Antibody Fv design against Photobacterium thymidylate kinase

The target is thymidylate kinase from Photobacterium, possibly a single domain of it: MVLSECRQLMSQHSFVEARLVHDFLSAGWSIHFIDYEGNDVPLTDTYGIPCSFDSLKQAEDQVNQVGECPVRIDSLFRFAER

The starting Fv, with its heavy (H:) and light (L:) chains each numbered sequentially, is: VH: EVQLVESGGGLVQPGGSLRLSCAASGFTFSSYAMSWVRQAPGKGLEWVSVIDDGGSTYYADSVKGRFTISRHNSKNTLYLQMNSLRAEDTAVYYCAREVIQAPVWGQGTTVTVSS VL: DIVMTQSPSFLSASVGDRVTITCRASQGVSEGLAWYQQKPGKAPKLLIYAIDYLASGVPSRFSGSGSGTEFTLTISSLQPEDFATYYCQQDHSNSWPTFGQGTKLEIK

A model of the two together, with the target as the first chain:
């Protein structure tokens, strides 16, 4: 979902929280908004590609541009393929 | 108020089994990854096992095949089944809710494995 | 696994001192570096997450810094309640989360 659509849904109080998730493949942060039905709504560009941010601060700044909601920074764990 | 309360610790002989429980309250339990972390007497902290909100499970190499993490979401309870216990499993076991900026830890329950 | 090595393992200091504890990772970690404080008989308490973010309710005399493989926790003016054991922890790597061996901070 693109930024303008996320801002519209945020203004309607549609999101419970924003989850900041680290992606090891891209080595960046993605933003996932969670609605009251539990649906995962990723922030994407106009082509539907999830936005990736180089730092936690950049991802937090992007959430603030959408609007105020509780932020949850997820602990990601996985073994490397070996 | 978010709370985690561990129980089920005790004295057990090597090769024995024990099941730990962690009662959660004050949050939507099913939405969070949960973990067990242990601390041997006079030693540092070690992550033992993690169960995510989708039910996928992960284990430290030292406990793989012997320990099983599970959750019962409608009871707000996390479990650790410990089999084939060894002296080196002696520790305080903490239950934790996995959130980077605001982890929640229980008070711990003590497991002692000795003859 | 990523091995986290703390230095020093033991530190004796006086109230009012500036204290620095170093944590070195066996390989680079991203932003998933945290610092915990633990007092005897208590669960660990988060001080710093994501290298330099102060956890809620933690006094501003605590700060974190570093990048790559080397990280520091600083206490700018040591208080009586700061005598504890401190652990660094890495997370958000593609490996098992690991703690440093701990640094015990005692009153001189």
């Amino acid at each position: 979902m693109v930024l303008s659509e996320c801002r519209q849904l945020m203004s309607q109080h549609s999101f419970v929280e924003a989850r900041l998730v680290h992606d090891f493949l891209s080595a960046g942060w993605s933003i996932h908004f969670i609605d009251y039905e539990g649906n995962d709504v990723p922030l994407t560009d106009t082509y539907g590609i999830p936005c990736s941010f180089d730092s936690l601060k950049q991802a937090e700044d992007q959430v603030n541009q959408v609007g105020e909601c509780p932020v949850r920074i997820d602990s990601l764990f996985r073994f490397a393929e070996r | 108020e978010v709370q985690l309360v561990e129980s089920g610790g005790g004295l057990v002989q090597p090769g024995g089994s024990l099941r730990l429980s962690c009662a959660a309250s004050g949050f939507t339990f099913s939405s969070y990854a949960m973990s067990w972390v242990r601390q041997a007497p006079g030693k540092g902290l070690e992550w033992v096992s993690v169960i995510d909100d989708g039910g996928s499970t992960y284990y430290a190499d030292s406990v793989k095949g012997r320990f099983t993490i599970s959750r019962h979401n409608s009871k707000n309870t996390l479990y650790l089944q410990m089999n084939s216990l060894r002296a080196e499993d002696t520790a305080v076991y903490y239950c934790a809710r996995e959130v980077i900026q605001a982890p929640v830890w229980g008070q711990g329950t003590t497991v002692t494995v000795s003859s | 696994d990523i091995v986290m090595t703390q230095s020093p393992s033991f530190l004796s200091a006086s109230v009012g001192d500036r204290v620095t504890i170093t944590c070195r990772a066996s390989q680079g970690v991203s932003e998933g570096l945290a610092w915990y404080q633990q007092k005897p008989g208590k669960a660990p308490k988060l001080l710093i997450y994501a290298i330099d973010y102060l956890a809620s309710g933690v006094p501003s005399r605590f700060s974190g810094s570093g990048s790559g493989t080397e990280f520091t926790l600083t206490i700018s003016s040591l208080q009586p309640e700061d005598f504890a054991t401190y652990y660094c922890q890495q997370d958000h790597s593609n490996s098992w989360p690991t703690f440093g061996q701990g640094t015990k901070l005692e009153i001189k």

All structures and binding effects here are computed predictions, not measurements.

The first step combines H:Ala33Asp, H:Ile100Leu and L:Asp91His. H:Ala33 has no steady contact, H:Ile100 lies against the target's Ile73, Asp74 and Ser75, and L:Asp91 grazes Ser75 and Leu76 (unprefixed residues are always the target's). Together the replacements boost predicted binding, and this variant becomes the parent. H:Leu100 keeps a main-chain hydrogen bond and packing with Ile73, H:Asp33 brushes Ser75, and L:His91 settles against Leu76 and Phe77. A ring probably suits that hydrophobic pair better than a carboxylate, though no replacement is tested alone.

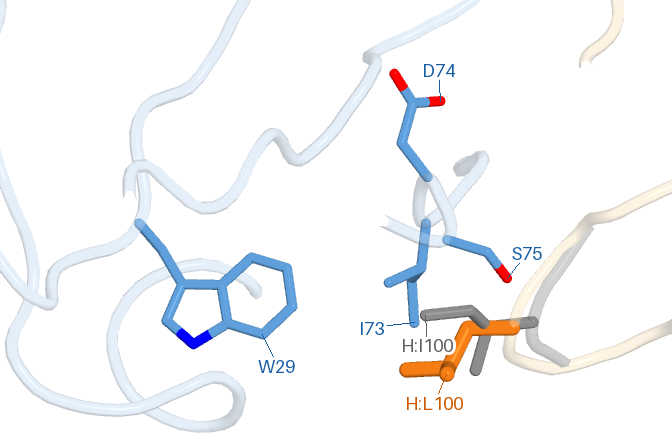
H:Ile100Leu near Ile73, Asp74 and Ser75, with the old side chain gray, the new one orange and target residues blue. These views use one predicted model apiece and draw its polar contacts as dashes; the discussion ignores those that don't recur across predictions.

Next come H:Tyr32Trp, H:Val50Lys and L:Tyr53Met. H:Tyr32 rests on Arg72 and H:Val50 on Phe77, while L:Tyr53 touches Leu56 and hydrogen-bonds to Glu60 and the Lys57 backbone. The variant is predicted to be a far worse binder than the parent. It cannot be placed reliably, so contacts offer no explanation, though burying a lysine against Phe77 could be costly.

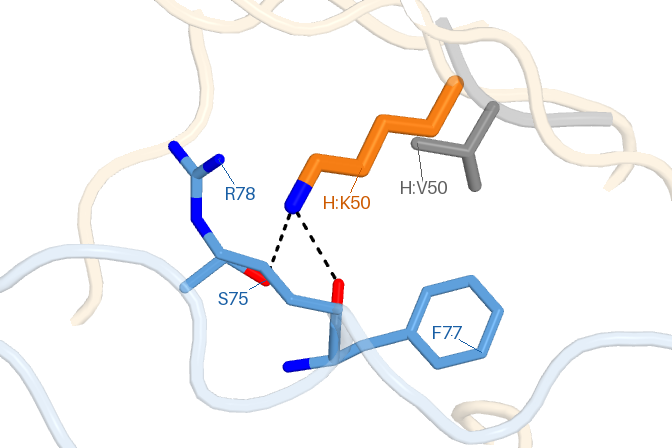
H:Val50Lys beside Ser75, Phe77 and Arg78.

H:Tyr32Lys and H:Val50Ile revisit the contacts with Arg72 and Phe77, joined by L:Glu31Tyr. L:Glu31 hydrogen-bonds to Trp29 and the Leu56 backbone. Predicted affinity stands far below the parent's, with no dependable binding mode. Lysine might repel Arg72, and tyrosine might not reproduce the glutamate's bonds.

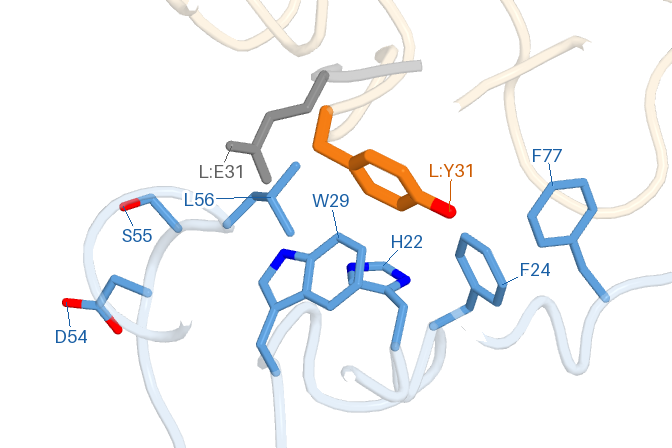
L:Glu31Tyr near Trp29, Ser55 and Leu56.

The next step makes H:Tyr32Phe, H:Leu100Tyr and L:Asn94Tyr, at residues contacting Arg72, Ile73 and Phe24 respectively. Modelled against the target, the variant shows a loss in affinity. All three rings keep those partners, L:Tyr53 adds packing with Lys57, and H:Tyr58 leaves Phe79. These small shifts do not clearly explain the loss.

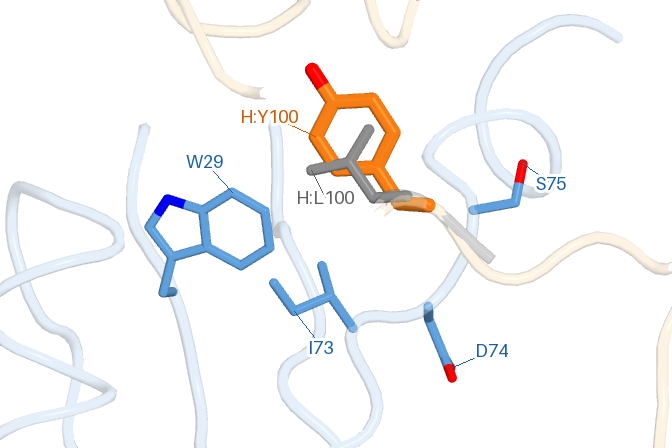
H:Leu100Tyr beside Ile73, Asp74 and Ser75.

H:Leu100Ile, L:His91Phe and L:Ser95Asn follow. The leucine holds Ile73, the histidine covers Leu76 and Phe77, and the serine just reaches Phe79. The variant's predicted grip loosens. H:Ile100 recovers Asp74 and Ser75, but L:Phe91 touches only Leu76 and L:Asn95 has no steady partner. Restoring the isoleucine's wider contacts evidently does not secure a gain.

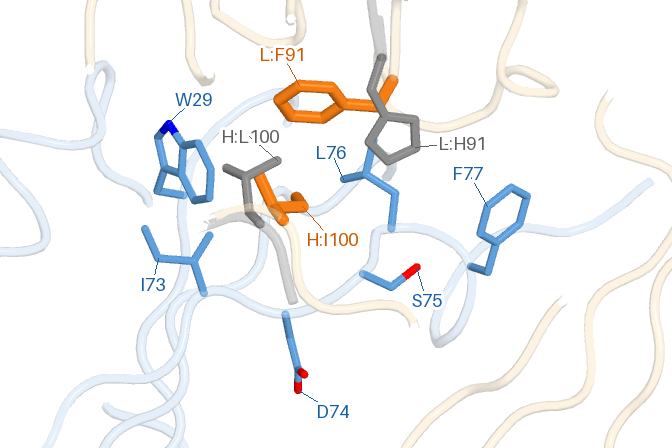
H:Leu100Ile and L:His91Phe along the target segment from Ile73 to Phe77.

H:Leu100Lys, L:Tyr53His and L:Ser93Asp change the residues facing Ile73, the Leu56–Glu60 helix and Phe24, in that order. Afterwards, computed affinity is much lower, and the complex is too uncertain to interpret. Two charges arrive where the parent meets hydrophobic side chains, which may be the difficulty.

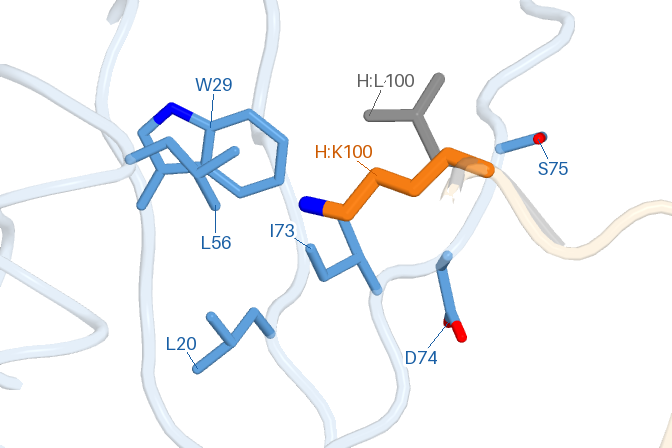
H:Leu100Lys overlaid on the parent's pose, near Leu20, Trp29 and Ile73.

L:His91Ile and L:Ser95Ile alter the contact with Leu76 and Phe77 and the glancing one with Phe79. In this binder, the pair leaves predicted binding about unchanged, and the parent stays. L:Ile91 lies against Ser75 and Leu76, and L:Ile95 still only skims Phe79. A ring therefore seems dispensable at L:91.

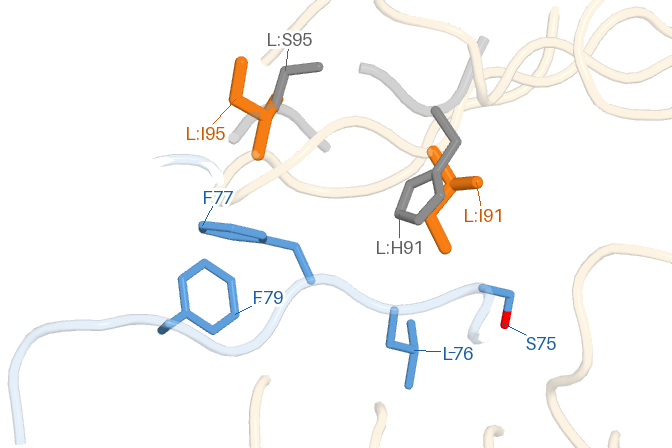
L:His91Ile and L:Ser95Ile near Ser75, Leu76, Phe77 and Phe79.

H:Tyr32Phe returns with H:Val99Asn, and both original residues lean on Arg72. This variant is expected to be a worse binder than the parent. H:Phe32 keeps its contact, whereas H:Asn99 only grazes Arg72, Ile73 and Ser75. Valine probably supports the arginine's aliphatic stem better, but the missing tyrosine hydroxyl could also matter, since both variants lacking it through H:Phe32 fall behind.

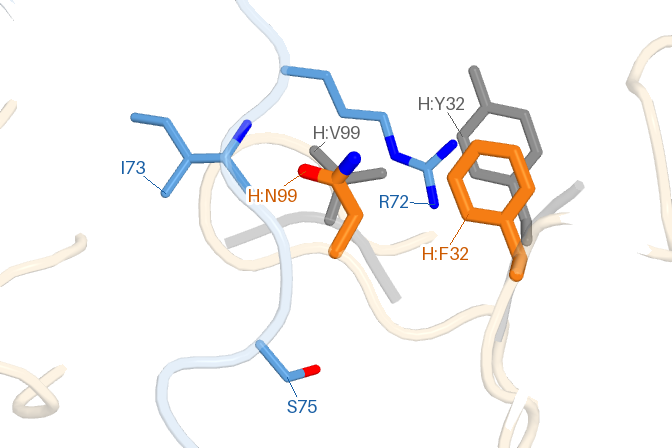
H:Val99Asn and H:Tyr32Phe around Arg72, with Ile73 and Ser75.

Then come H:Tyr32Lys, H:Tyr59Phe and H:Glu98Met. H:Tyr32 meets Arg72, H:Tyr59 has no steady contact, and H:Glu98 lies against Phe77. Modelled affinity stands far below that of the parent, and no convincing pose emerges. H:Lys32 is common to two such collapses, which fits repulsion from Arg72 without isolating it.

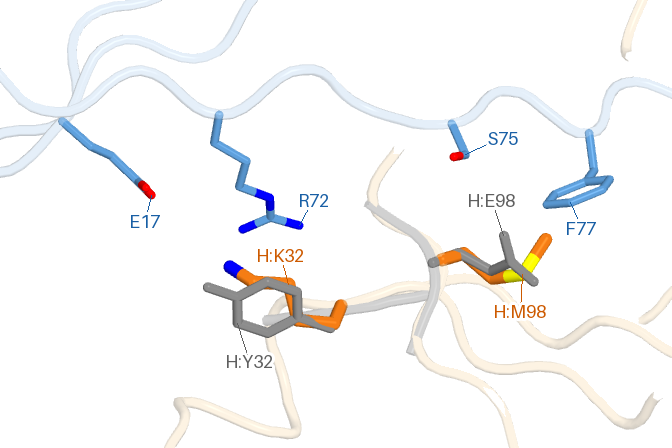
H:Glu98Met and H:Tyr32Lys overlaid on the parent's pose, near Arg72 and Phe77.

H:Leu100Arg and L:Ser93Arg put arginines in place of the residues touching Ile73 and Phe24. The prediction is a large loss in affinity, with the binding mode unresolved. As with the earlier lysine and aspartate, charge seems poorly tolerated at one or both of these positions.

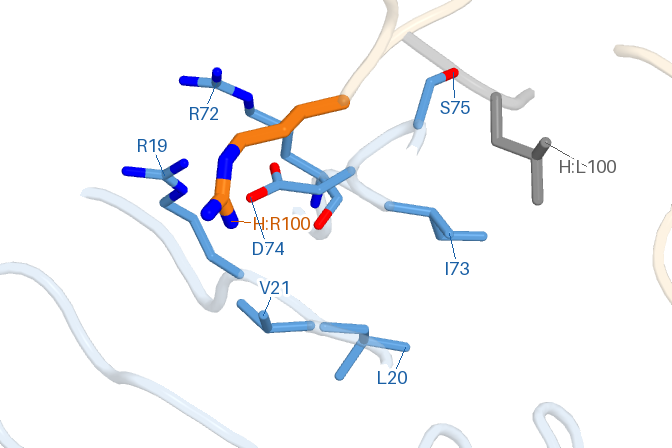
H:Leu100Arg overlaid on the parent's pose, near Arg72, Ile73 and Asp74.

The following step pairs H:Tyr58Leu with H:Gln101Asn. The tyrosine contacts Phe79, and the glutamine packs against Ile73 and hydrogen-bonds to the backbone of Val71 and Ile73. The predicted grip tightens, making this the parent. H:Asn101 preserves those interactions with a shorter side chain, H:Leu58 reaches both Phe77 and Phe79, and L:Tyr49 meets Ile73. Better hydrophobic fit may outweigh the contacts lost with Arg19, Glu60 and Phe24.

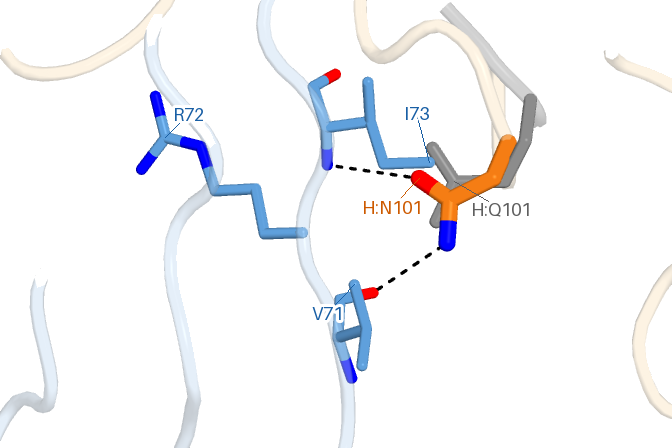
H:Gln101Asn beside Val71, Arg72 and Ile73.

H:Asp52Ser and L:His91Tyr come next. The aspartate sits against Phe79, while the histidine now spans Ser75 to Phe77 and bonds to the Phe77 backbone. With both replacements, predicted affinity is higher, and they are carried forward. H:Ser52 keeps Phe79 and hydrogen-bonds to Glu81, while L:Tyr91 retains only Leu76. Elsewhere, L:Tyr49 bonds to Glu60 and L:Trp96 meets Phe77, though L:Glu31 loses its bond to Trp29. Exchanging an acid for a hydroxyl near Glu81 is a plausible source of the gain.

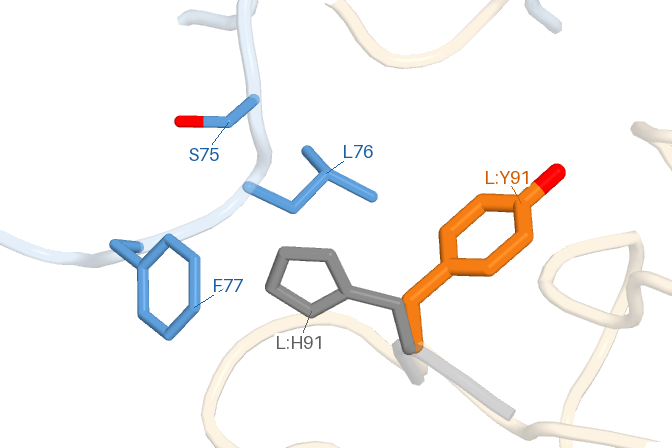
L:His91Tyr beside Ser75, Leu76 and Phe77.

H:Ser52Trp is tried with L:Ile51Tyr. The serine engages Phe79 and Glu81, and the isoleucine has no steady contact. In this binder, the pair sharply reduces predicted binding. The pose shifts, H:Trp52 lands on Phe77, H:Val50 and H:Ser56 lose Phe79, and H:Leu58 loses Phe77. Since L:Tyr51 still has no stable partner, the indole's bulk is the likelier cause.

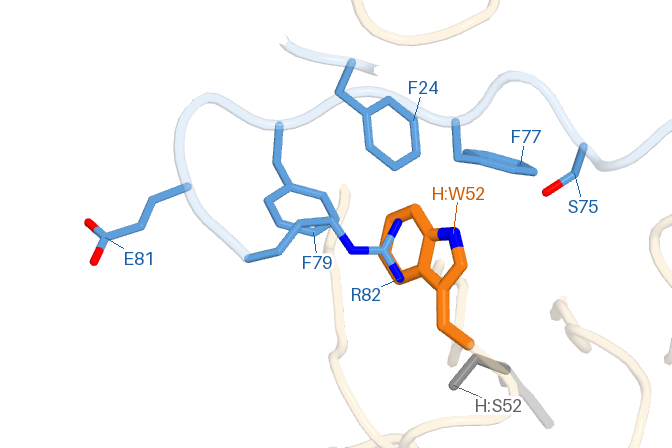
H:Ser52Trp near Phe77, Phe79 and Glu81.

The next pair is H:Asp53Arg and L:Tyr53Met. The aspartate forms a salt bridge with Arg82, and the tyrosine lies along Lys57 and Glu60. The variant is predicted to be a better binder and takes over as parent. H:Arg53 bridges to Asp74, despite sitting close to Arg72 and Arg82, and L:Met53 keeps Lys57. H:Leu100 gains Ser75, L:Ala50 gains Leu56 and L:Glu31 regains Trp29, while L:Asp52 loses its bridge to Lys57. The benefit may be spread across these changes. L:Met53 is clearly tolerated here, so the earlier collapse involving it more likely came from H:Trp32 or H:Lys50.

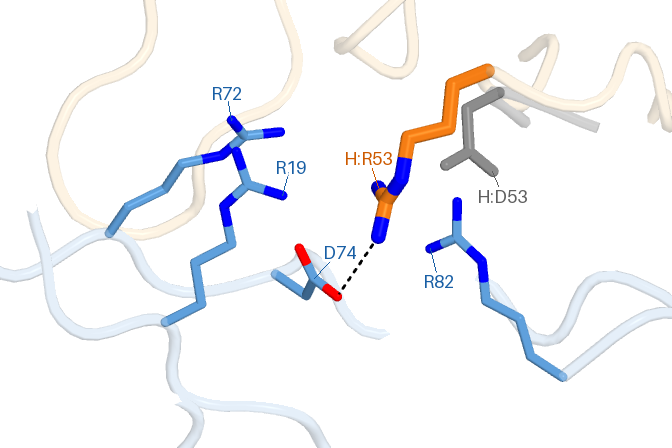
H:Asp53Arg among Arg72, Asp74 and Arg82.

H:Gly54Ser and L:Tyr91His change a glycine that just reaches Glu81 and the tyrosine on Leu76. Computed affinity stands about level with the parent's, and neither is kept. H:Ser54 bonds to Glu81 and L:His91 to the Leu76 and Phe77 backbone, but the new contacts at H:Leu100 with Ser75 and L:Ala50 with Leu56 disappear. Added hydrogen bonds may merely offset lost packing. The tie also hints that H:Ser52 mattered more than L:Tyr91 earlier.

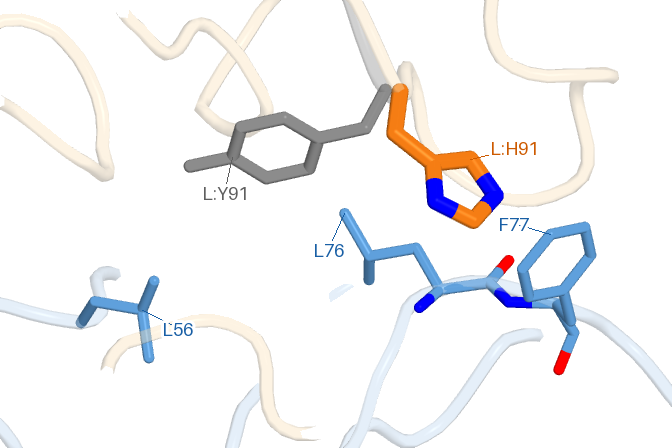
L:Tyr91His near Leu76 and Phe77.

H:Ser52Tyr and L:Tyr91Arg alter the residues holding Phe79 and Glu81, and Leu76, respectively. Modelling gives a large loss in affinity. The pose moves, H:Tyr52 packs against Phe77 and bonds to its backbone, and L:Arg91 only brushes Ser75 to Phe77. The echo of the tryptophan result suggests H:52 has no room for a large ring, though arginine beside Leu76 may also hurt.

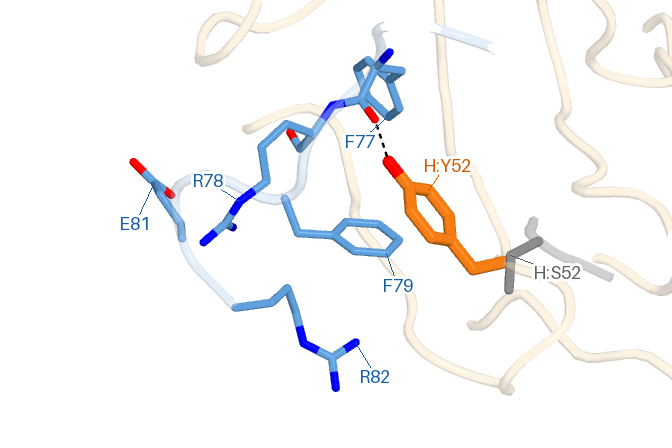
H:Ser52Tyr near Phe77, Phe79 and Glu81.

The best design overall is the parent made by H:Asp53Arg and L:Tyr53Met. It also carries H:Ala33Asp, H:Asp52Ser, H:Tyr58Leu, H:Ile100Leu, H:Gln101Asn and L:Asp91Tyr. It is predicted to bind far better than the starting Fv, with a confidently modelled interface.

Its sequence is: VH: EVQLVESGGGLVQPGGSLRLSCAASGFTFSSYDMSWVRQAPGKGLEWVSVISRGGSTLYADSVKGRFTISRHNSKNTLYLQMNSLRAEDTAVYYCAREVLNAPVWGQGTTVTVSS VL: DIVMTQSPSFLSASVGDRVTITCRASQGVSEGLAWYQQKPGKAPKLLIYAIDMLASGVPSRFSGSGSGTEFTLTISSLQPEDFATYYCQQYHSNSWPTFGQGTKLEIK

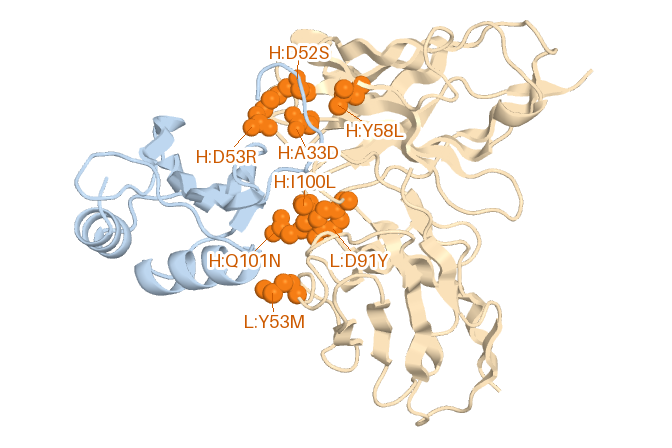
The final complex, with the target pale blue, the binder pale orange and side chains that differ from the start as orange spheres.

The predictions favor a binder that holds the target's Val71–Ile73 strand and covers the loop after it. On the strand, that means leucine at H:100 bonding through its main chain, a short amide at H:101, and H:Tyr32 and H:Val99 against Arg72. Phe77 and Phe79 are best met by compact hydrophobic residues at H:50 and H:58, supported on Phe77 by H:Trp47, L:Trp96 and L:Pro97. Leu76 accepts histidine, tyrosine or isoleucine at L:91.

Around this core, the models favor matched polar partners: small serines at H:52 and H:56 for Glu81, H:Asp33 for Arg82, H:Arg53 for Asp74, L:Glu31 for Trp29 and L:Tyr49 for Glu60. They argue against large rings at H:52, replacing H:Tyr32, positive charge at H:50, H:100 or L:91, and either charge at L:93. Because the replacements always came in groups, these preferences remain inferences, firmest where a pattern recurs.